# Side-chain changes in a minibinder against a Bradyrhizobium DUF222 protein

The target was a DUF222 domain-containing protein from Bradyrhizobium, and the sequence used may represent just one domain of it. The binding site was a mostly helical surface that mixed hydrophobic and charged side chains.

Target sequence: MREHATATAPELTGSEDPDAPLIDFENQFLALVAELDGDVGNLAQYDEYLTIRDEAVLARLDPVERAIMETPACTVTGLSVKARHLAYVLSEYWEAPIGQLTWEGRAVRLLVEAICNVANAPLRIREPEDGK

The starting design was an 84-residue minibinder with four helices: MTKEEFIEEAAKILNEIEEFEDDEEVEKFLEELPDKFLEWFKEKIKKGEITPELFDEFIKLALEAFLKKHGVGHVAEYRRKKGI

In silico complex, binder last:
């Protein structure tokens, strides 16, 4: 039995979508974040927030985040995966009115929003004001 | 277009805020800025001037600047610091 096939990536999109790897990495990222969100209350109460499960999830999250940033995007779809990830990591740039940001923060926010708009994809902010 | 040209054109749009002295003019500019920037970006996409490599360069610089601002070496370290 061959294990060289793309068993870890969605088979339906891999050969026809040049950005299928980025889409798959984003799906992996979202699943791992959902695992962390299940422990958010515990983490908020822990001064050290060190649990074996959370550390194991974070260790799995890091290579996925690196893969998102390191995998070249081929289309606007792939760029939108990277832009959404950047918005998630830099979510504090969306916590204040745009006029209160530094010049660099405004540039990041506007570019990320523009890419997601063109790709017809919603932004993902870690702590949205409206609770989603 | 080059990374430098991209940054220069984006900066030109953002620097228009410095031309206004009136708080009302600044506020109106800021309300319009997202749409203005989006139209500029759409034009660059339509002309094929935005490439994945250009955006990859921007992402790396933005992430590096952010991590440096918070005194951490990578995202996992930042996340532990914030308790997220």
């Amino acid at each position: 039995m061959r294990e060289h096939a793309t068993a870890t990536a969605p088979e339906l999109t891999g050969s026809e979508d040049p950005d299928a790897p980025l889409i798959d990495f984003e799906n992996q990222f979202l699943a791992l974040v959902a695992e962390l969100d299940g422990d958010v209350g515990n983490l908020a109460q822990y001064d050290e927030y060190l649990t074996i499960r959370d550390e194991a999830v974070l260790a799995r999250l890091d290579p996925v985040e690196r893969a998102i940033m390191e995998t070249p995007a081929c289309t606007v779809t792939g760029l939108s995966v990277k832009a959404r990830h950047l918005a998630y990591v830099l979510s504090e740039y969306w916590e204040a009115p745009i006029g209160q940001l530094t010049w660099e923060g405004r540039a990041v926010r506007l570019l990320v929003e523009a890419i997601c708009n063109v790709a017809n994809a919603p932004l993902r902010i870690r702590e949205p004001e409206d609770g989603k | 277009m080059t990374k430098e040209e991209f940054i220069e054109e984006a900066a030109k749009i953002l620097n228009e805020i410095e031309e206004f002295e009136d708080d009302e003019e600044v506020e109106k500019f800021l309300e319009e800025l997202p749409d203005k920037f989006l139209e500029w970006f759409k034009e660059k996409i339509k002309k094929g001037e935005i490439t994945p490599e250009l955006f990859d360069e921007f992402i790396k610089l933005a992430l590096e600047a952010f991590l440096k601002k918070h005194g951490v070496g990578h995202v996992a370290e930042y996340r532990r610091k914030k308790g997220i």

All structures and binding outcomes here were computed, and none was measured in an assay.

In the starting model, binder helices 1 and 2 lay along the target from I98 to V118. Helix 3 ran from target A73 toward Y93, and helix 4 reached target L58, L61 and E65. Each design made one change to the running best, initially the starting design, and was compared with it. A change was carried forward only where stated.

## Design 1: R79L

Predicted affinity fell sharply with R79L in helix 4. The arginine had rested against target L61 and formed a salt bridge with target E65. Leucine is shorter and cannot pair with a carboxylate, which plausibly explains the loss. The variant could not be placed reliably on the target, so its own contacts were unknown.

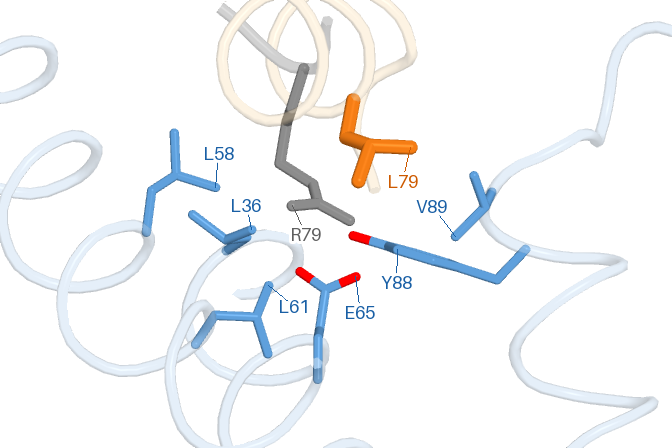
R79L is shown with the old side chain in gray, the new one in orange, and target residues including L58, L61 and E65 in blue. Only one of the repeated predictions is pictured each time, with dashes for its possible hydrogen bonds; the text counts only contacts that most of the models share.

## Design 2: L14Y

L14Y in helix 1 left predicted binding essentially unchanged. Leucine had touched target W103 and A107, whereas tyrosine lay against A107 and L110 and hydrogen-bonded to the A107 backbone. The new interactions may simply have offset the lost tryptophan contact, so an added hydrogen bond need not be a net gain.

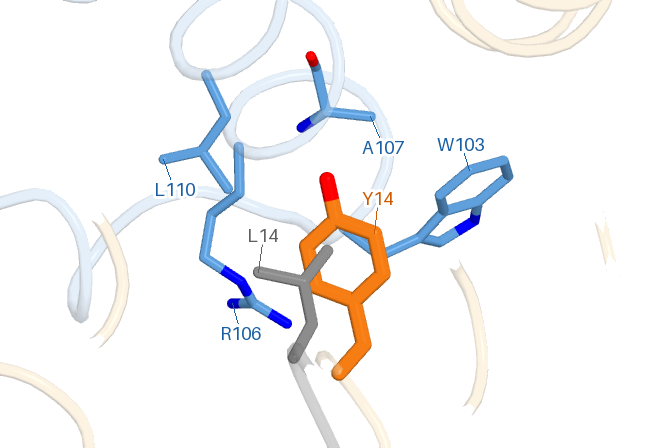
L14Y is shown beside target W103, R106, A107 and L110.

## Design 3: P52V

With P52V in helix 3, predicted binding was stronger, and this design became the running best. Valine kept proline's contacts with target A73, C74 and L79 and added T75. Its branched side chain may have fitted better where the target loop meets a helix. Packing also shifted around binder F37, F55, I59 and V75, so the benefit was not necessarily all local.

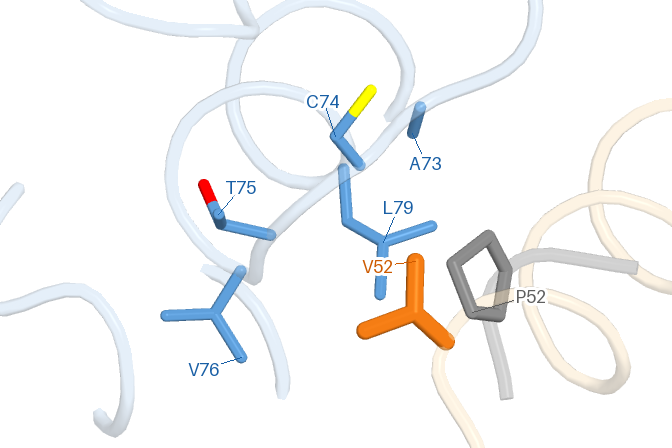
P52V appears with target A73, C74, T75, V76 and L79.

## Design 4: H70R

H70R in helix 3 was computed to be unfavorable. Histidine had only grazed target E92, while arginine formed a salt bridge with it. The contacts did not explain the decline, though in general an ion pair may fail to repay the cost of desolvating its charges and immobilizing a long side chain.

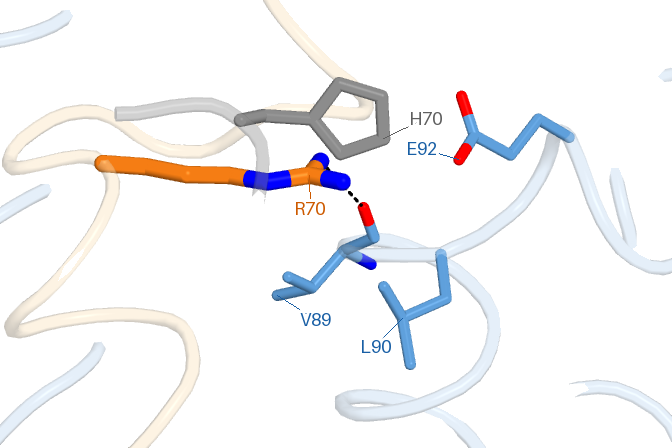
H70R is shown near target V89, L90 and E92, with the old binder overlaid on the new pose.

## Design 5: Y78N

Predicted binding was weaker after Y78N in helix 4. Tyrosine had hydrogen-bonded to target E92, but asparagine made no lasting contact with the target. Binder I59 and V75 also lost their packing against target M69 and E65, respectively. Asparagine was probably too short to span the gap, although this change alone could not separate the roles of the ring and its hydroxyl.

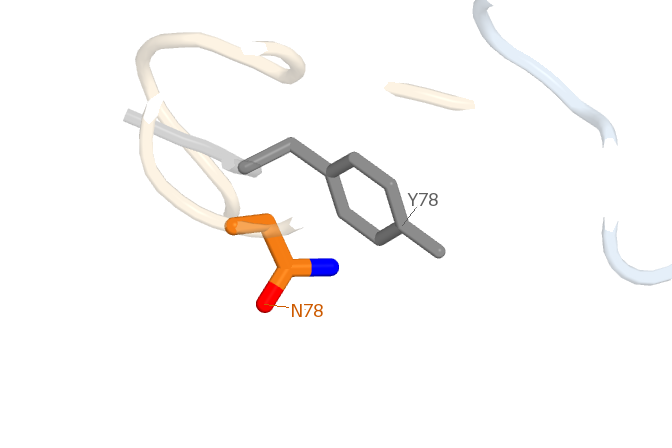
Y78N is shown with the old binder overlaid on the new pose and no target residue close enough to draw.

## Design 6: V75A

V75A in helix 4 reduced predicted binding. Valine had packed against target E65 and V89, whereas alanine met L58 and L61 and made a backbone hydrogen bond to E65. Other contacts appeared nearby, but binder R79 lost its salt bridge and Y78 its hydrogen bond. The smaller side chain seemed to let the helix settle into a less useful position.

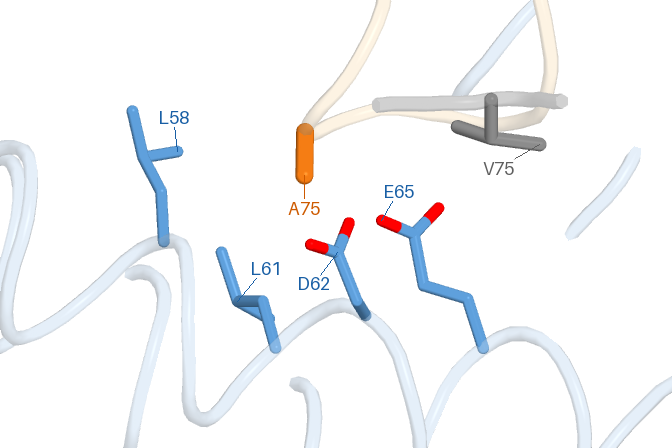
V75A appears with target L58, L61, D62 and E65, with the old binder overlaid on the new pose.

## Design 7: F41N

Predicted binding was far weaker with F41N in helix 2. Phenylalanine had sat among target L111, A114, I115 and V118, an entirely nonpolar patch. A small polar amide would cover less of it and find no side-chain partners for hydrogen bonding. That explanation remained an inference, because the variant gave no trustworthy bound structure.

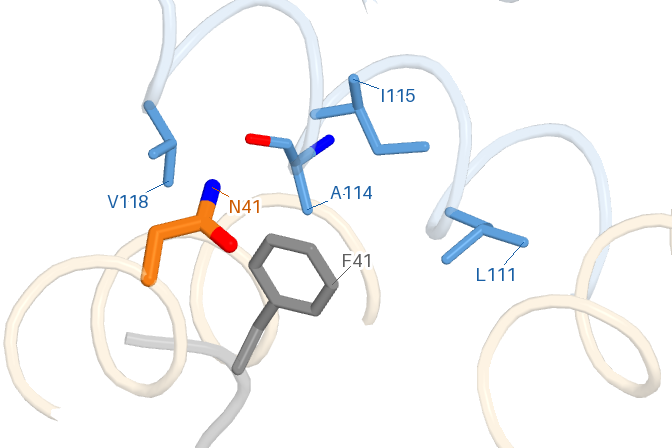
F41N is shown by target L111, A114, I115 and V118, with the variant overlaid on the earlier design's pose.

## Design 8: K82L

The binder change K82L in helix 4 made no appreciable difference to predicted affinity. Neither lysine nor leucine engaged the target consistently. Elsewhere, binder F37 gained target L111 while R79 lost target L58. Extra hydrophobicity apparently offered little without a surface to bury it against.

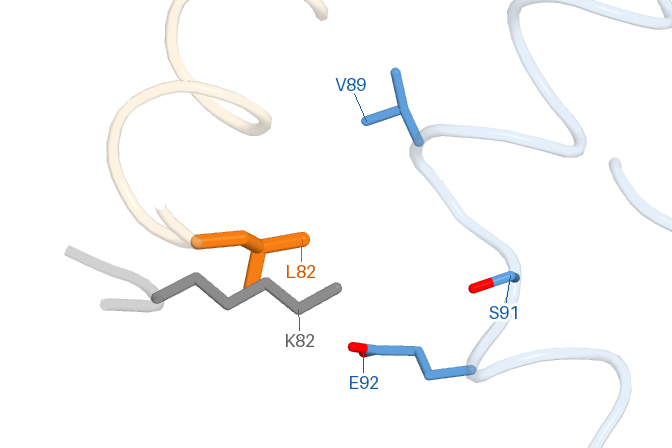
Binder K82L appears with target V89, S91 and E92.

## Design 9: H74S

Predicted affinity rose with H74S, in the loop before helix 4, and the change joined P52V in the running best. Histidine had lightly brushed target D62 and R66, and serine brushed only D62. Binder I59 regained target L86, while I45 lost target V118. These contacts gave no clear explanation, though a small polar residue may have suited the loop better.

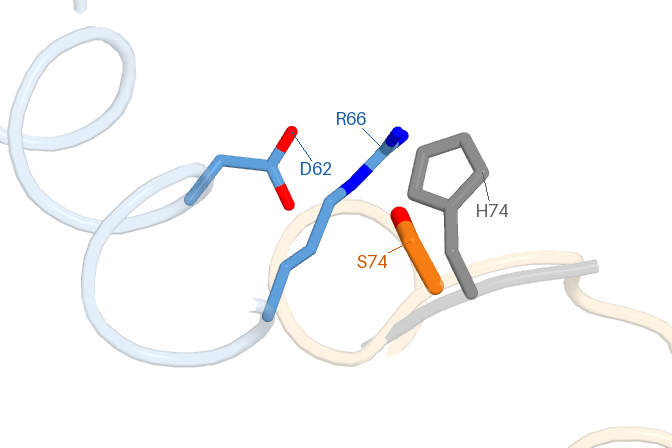
H74S is shown next to target D62 and R66.

## Design 10: L33V

L33V in helix 2 weakened predicted binding. Both side chains touched target L110, but binder N15 lost its hydrogen bond to target W103, and binder I7 came into contact with that tryptophan. Valine is shorter and less favorable in helices than leucine, so it may have disturbed how helices 1 and 2 sat together.

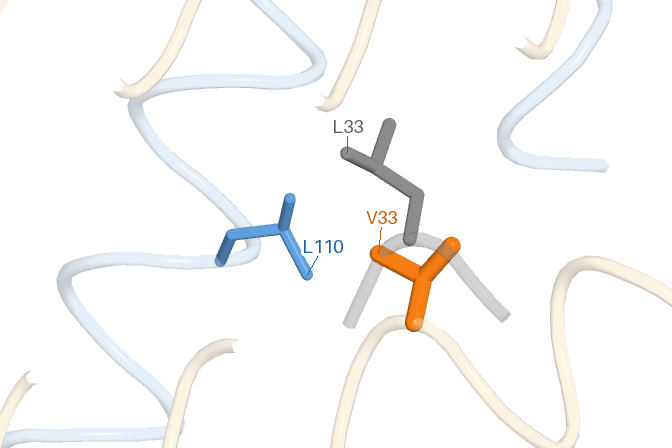
L33V is shown with target L110.

## Design 11: I84V

Predicted binding was about the same with I84V at the binder's C-terminus. Isoleucine had no persistent partner in this comparison, and valine only skimmed target R126. Removing a carbon at such a peripheral position probably altered little buried surface.

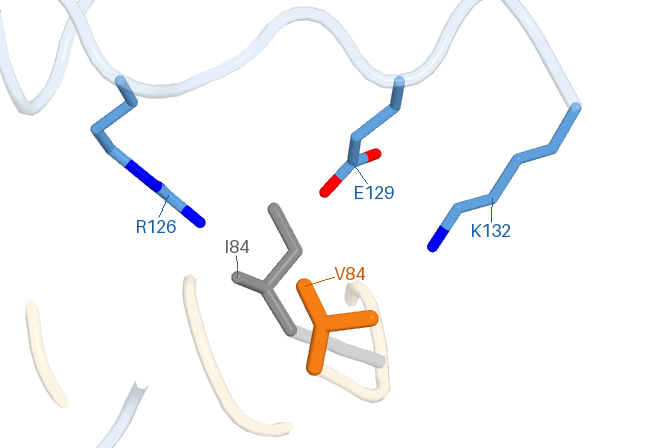
I84V appears with target R126, E129 and K132.

## Design 12: Y78F

Y78F was computed to be roughly neutral. Removing the hydroxyl ended the hydrogen bond to target E92 and left the ring in faint contact with target V89, while binder H70 picked up a hydrogen bond to E92. Taken with Y78N, this suggested that the ring's bulk mattered more than the hydroxyl, although H70 may have compensated. The running best kept tyrosine.

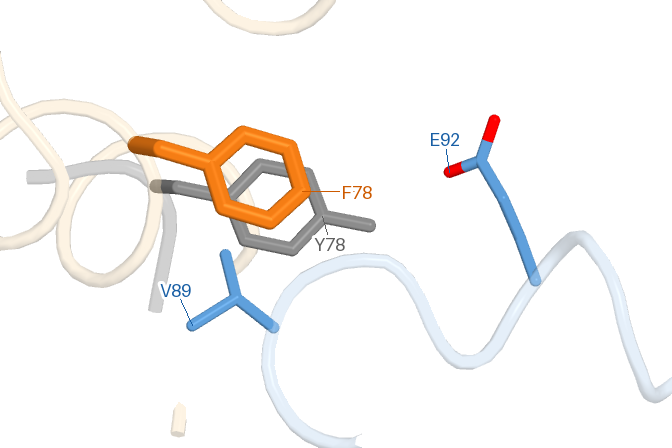
Y78F is shown beside target V89 and E92.

## Design 13: F55L

F55L in helix 3 improved predicted binding and was carried forward with P52V and H74S. Phenylalanine had contacted target L79 and L111, while leucine kept only L79, and binder I59 lost target L86. The contacts therefore did not account for the gain. Leucine may have fitted with less strain or better supported the helix.

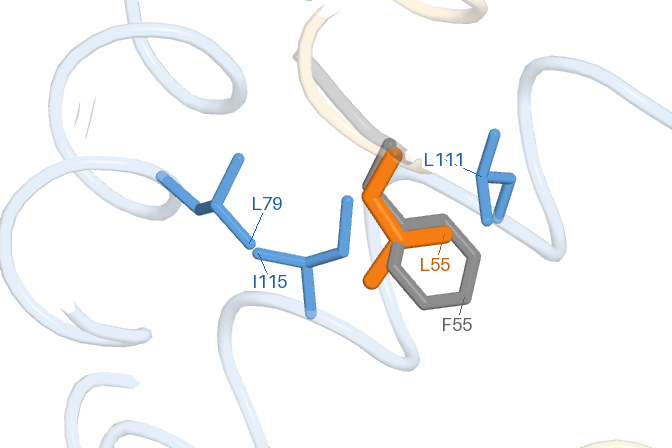
F55L appears with target L79, L111 and I115.

## Design 14: F37K

Predicted affinity dropped steeply with F37K in helix 2. The ring had covered target L110, L111 and A114, of which lysine retained only L110. Helix 1 lost some packing too, and binder K60 ended up near the like-charged target K82. Putting a charge against this nonpolar stretch likely unsettled the wider interface.

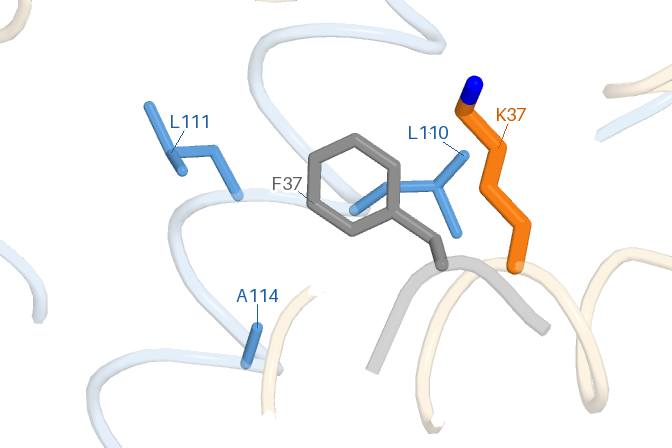
F37K is shown with target L110, L111 and A114.

## Design 15: F66M

F66M in helix 3 was computed to be strongly unfavorable. Phenylalanine had lain against target L90, E92 and Y93. Methionine kept L90 and Y93, while binder L14 lost target R106 and L110. New contacts, including a salt bridge from binder K69 to target E104, did not make up the difference. The site appeared to prefer a flat, rigid ring to a flexible hydrophobic chain.

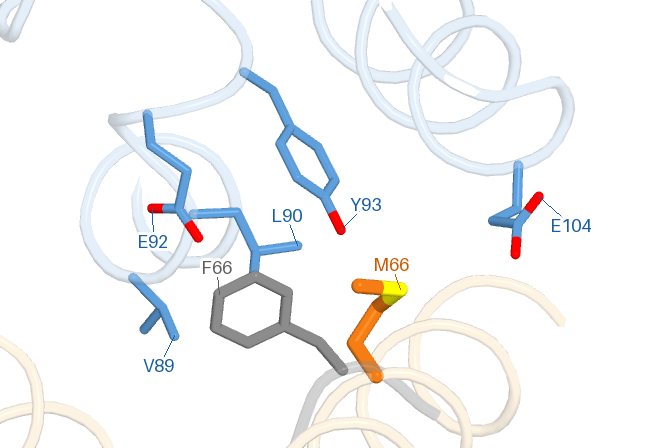
F66M appears among target V89, L90, E92, Y93 and E104.

## Design 16: K69H

With K69H in helix 3, predicted binding was effectively unchanged. Lysine had formed a salt bridge with target E92 in the starting model, but in the running best it made only marginal contact with E92 and Y93. Histidine had no stable partner, and there was apparently little left to lose.

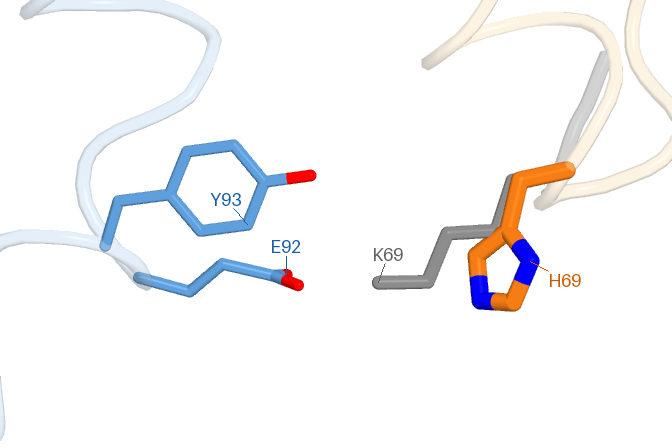
K69H is shown near target E92 and Y93.

## Design 17: F6R

Predicted affinity fell with F6R in helix 1. Phenylalanine had scarcely reached target L111, and arginine held no regular contact. Amid wider repacking, binder L14 lost target W103 and R106. Given its small direct role, F6 may have mattered mainly by supporting the binder's fold and positioning helix 1.

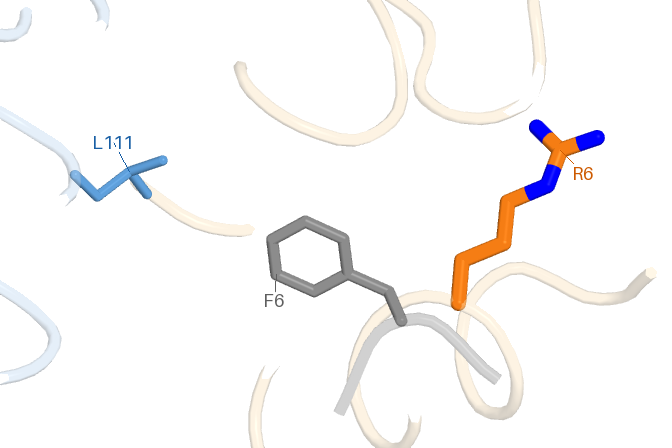
F6R appears with target L111.

## Design 18: I59W

I59W in helix 3 greatly reduced predicted binding. Isoleucine had packed against target M69, K82 and I115. Tryptophan gave up M69 and added A83, L86, L111 and V112, but binder D56 stopped packing against target K82, and binder L14 lost target R106 and L110. The bulky indole may have acted as a wedge, making its own contacts at the expense of the overall fit.

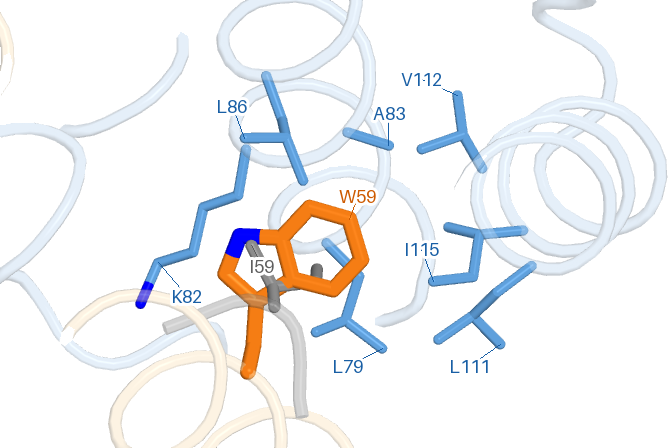
I59W is shown among target residues including K82, A83, L86, L111, V112 and I115.

## Design 19: L38V

Predicted affinity held about level with L38V in helix 2, and the change was not kept. Both side chains contacted target A114 and N117. Binder I45 gained target V118 while F37 lost target L111. Unlike position 33, this position tolerated valine, perhaps because the surrounding packing could adjust at little cost.

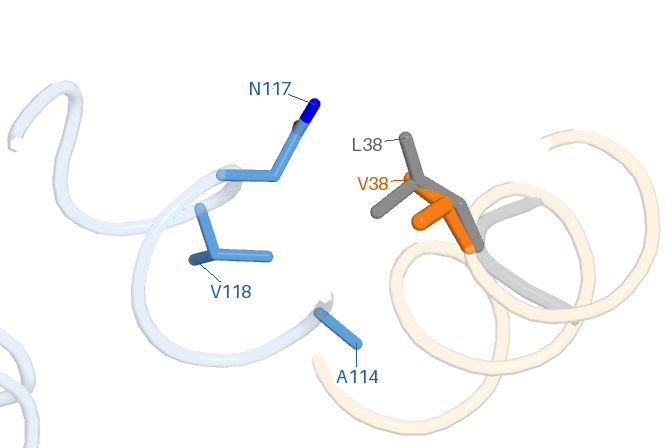
L38V appears beside target A114, N117 and V118.

## The overall best: P52V, H74S and F55L

Design 13 was the best overall, with far stronger predicted binding than the starting design and a confidently modelled interface.

Final sequence: MTKEEFIEEAAKILNEIEEFEDDEEVEKFLEELPDKFLEWFKEKIKKGEITVELLDEFIKLALEAFLKKHGVGSVAEYRRKKGI

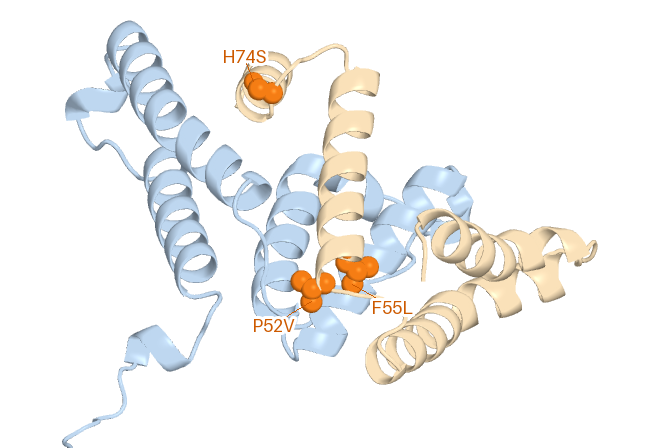
The final complex is shown with the target in pale blue, the binder in pale orange, and the side chains changed by P52V, H74S and F55L as orange spheres.

## What this target wanted from a binder

The predictions favored large hydrophobic side chains at binder positions 37 and 41, where phenylalanines covered target L110, L111, A114, I115 and V118. They also favored an aromatic ring at 66, against target L90, E92 and Y93, and arginine at 79, paired with target E65. The replacement tried at each of these positions carried a large predicted cost.

Along helix 3, the models preferred moderately sized aliphatic residues: valine at 52 against target A73 to T75, leucine at 55 against target L79, and isoleucine at 59 among target M69, K82 and I115. Elsewhere in the binder they favored serine at 74, valine at 75, either tyrosine or phenylalanine at 78, and keeping F6, L33 and H70. Binder positions 14, 38, 69, 82 and 84 each tolerated the one alternative tried.

The predictions argued against putting polar or charged groups on the nonpolar patch, overfilling position 59, or trimming positions 33, 75 and 78 to the smaller residues V, A and N, respectively. Additional contacts, even salt bridges, were no guarantee of stronger predicted binding, so each change was best judged by its effect on the whole interface.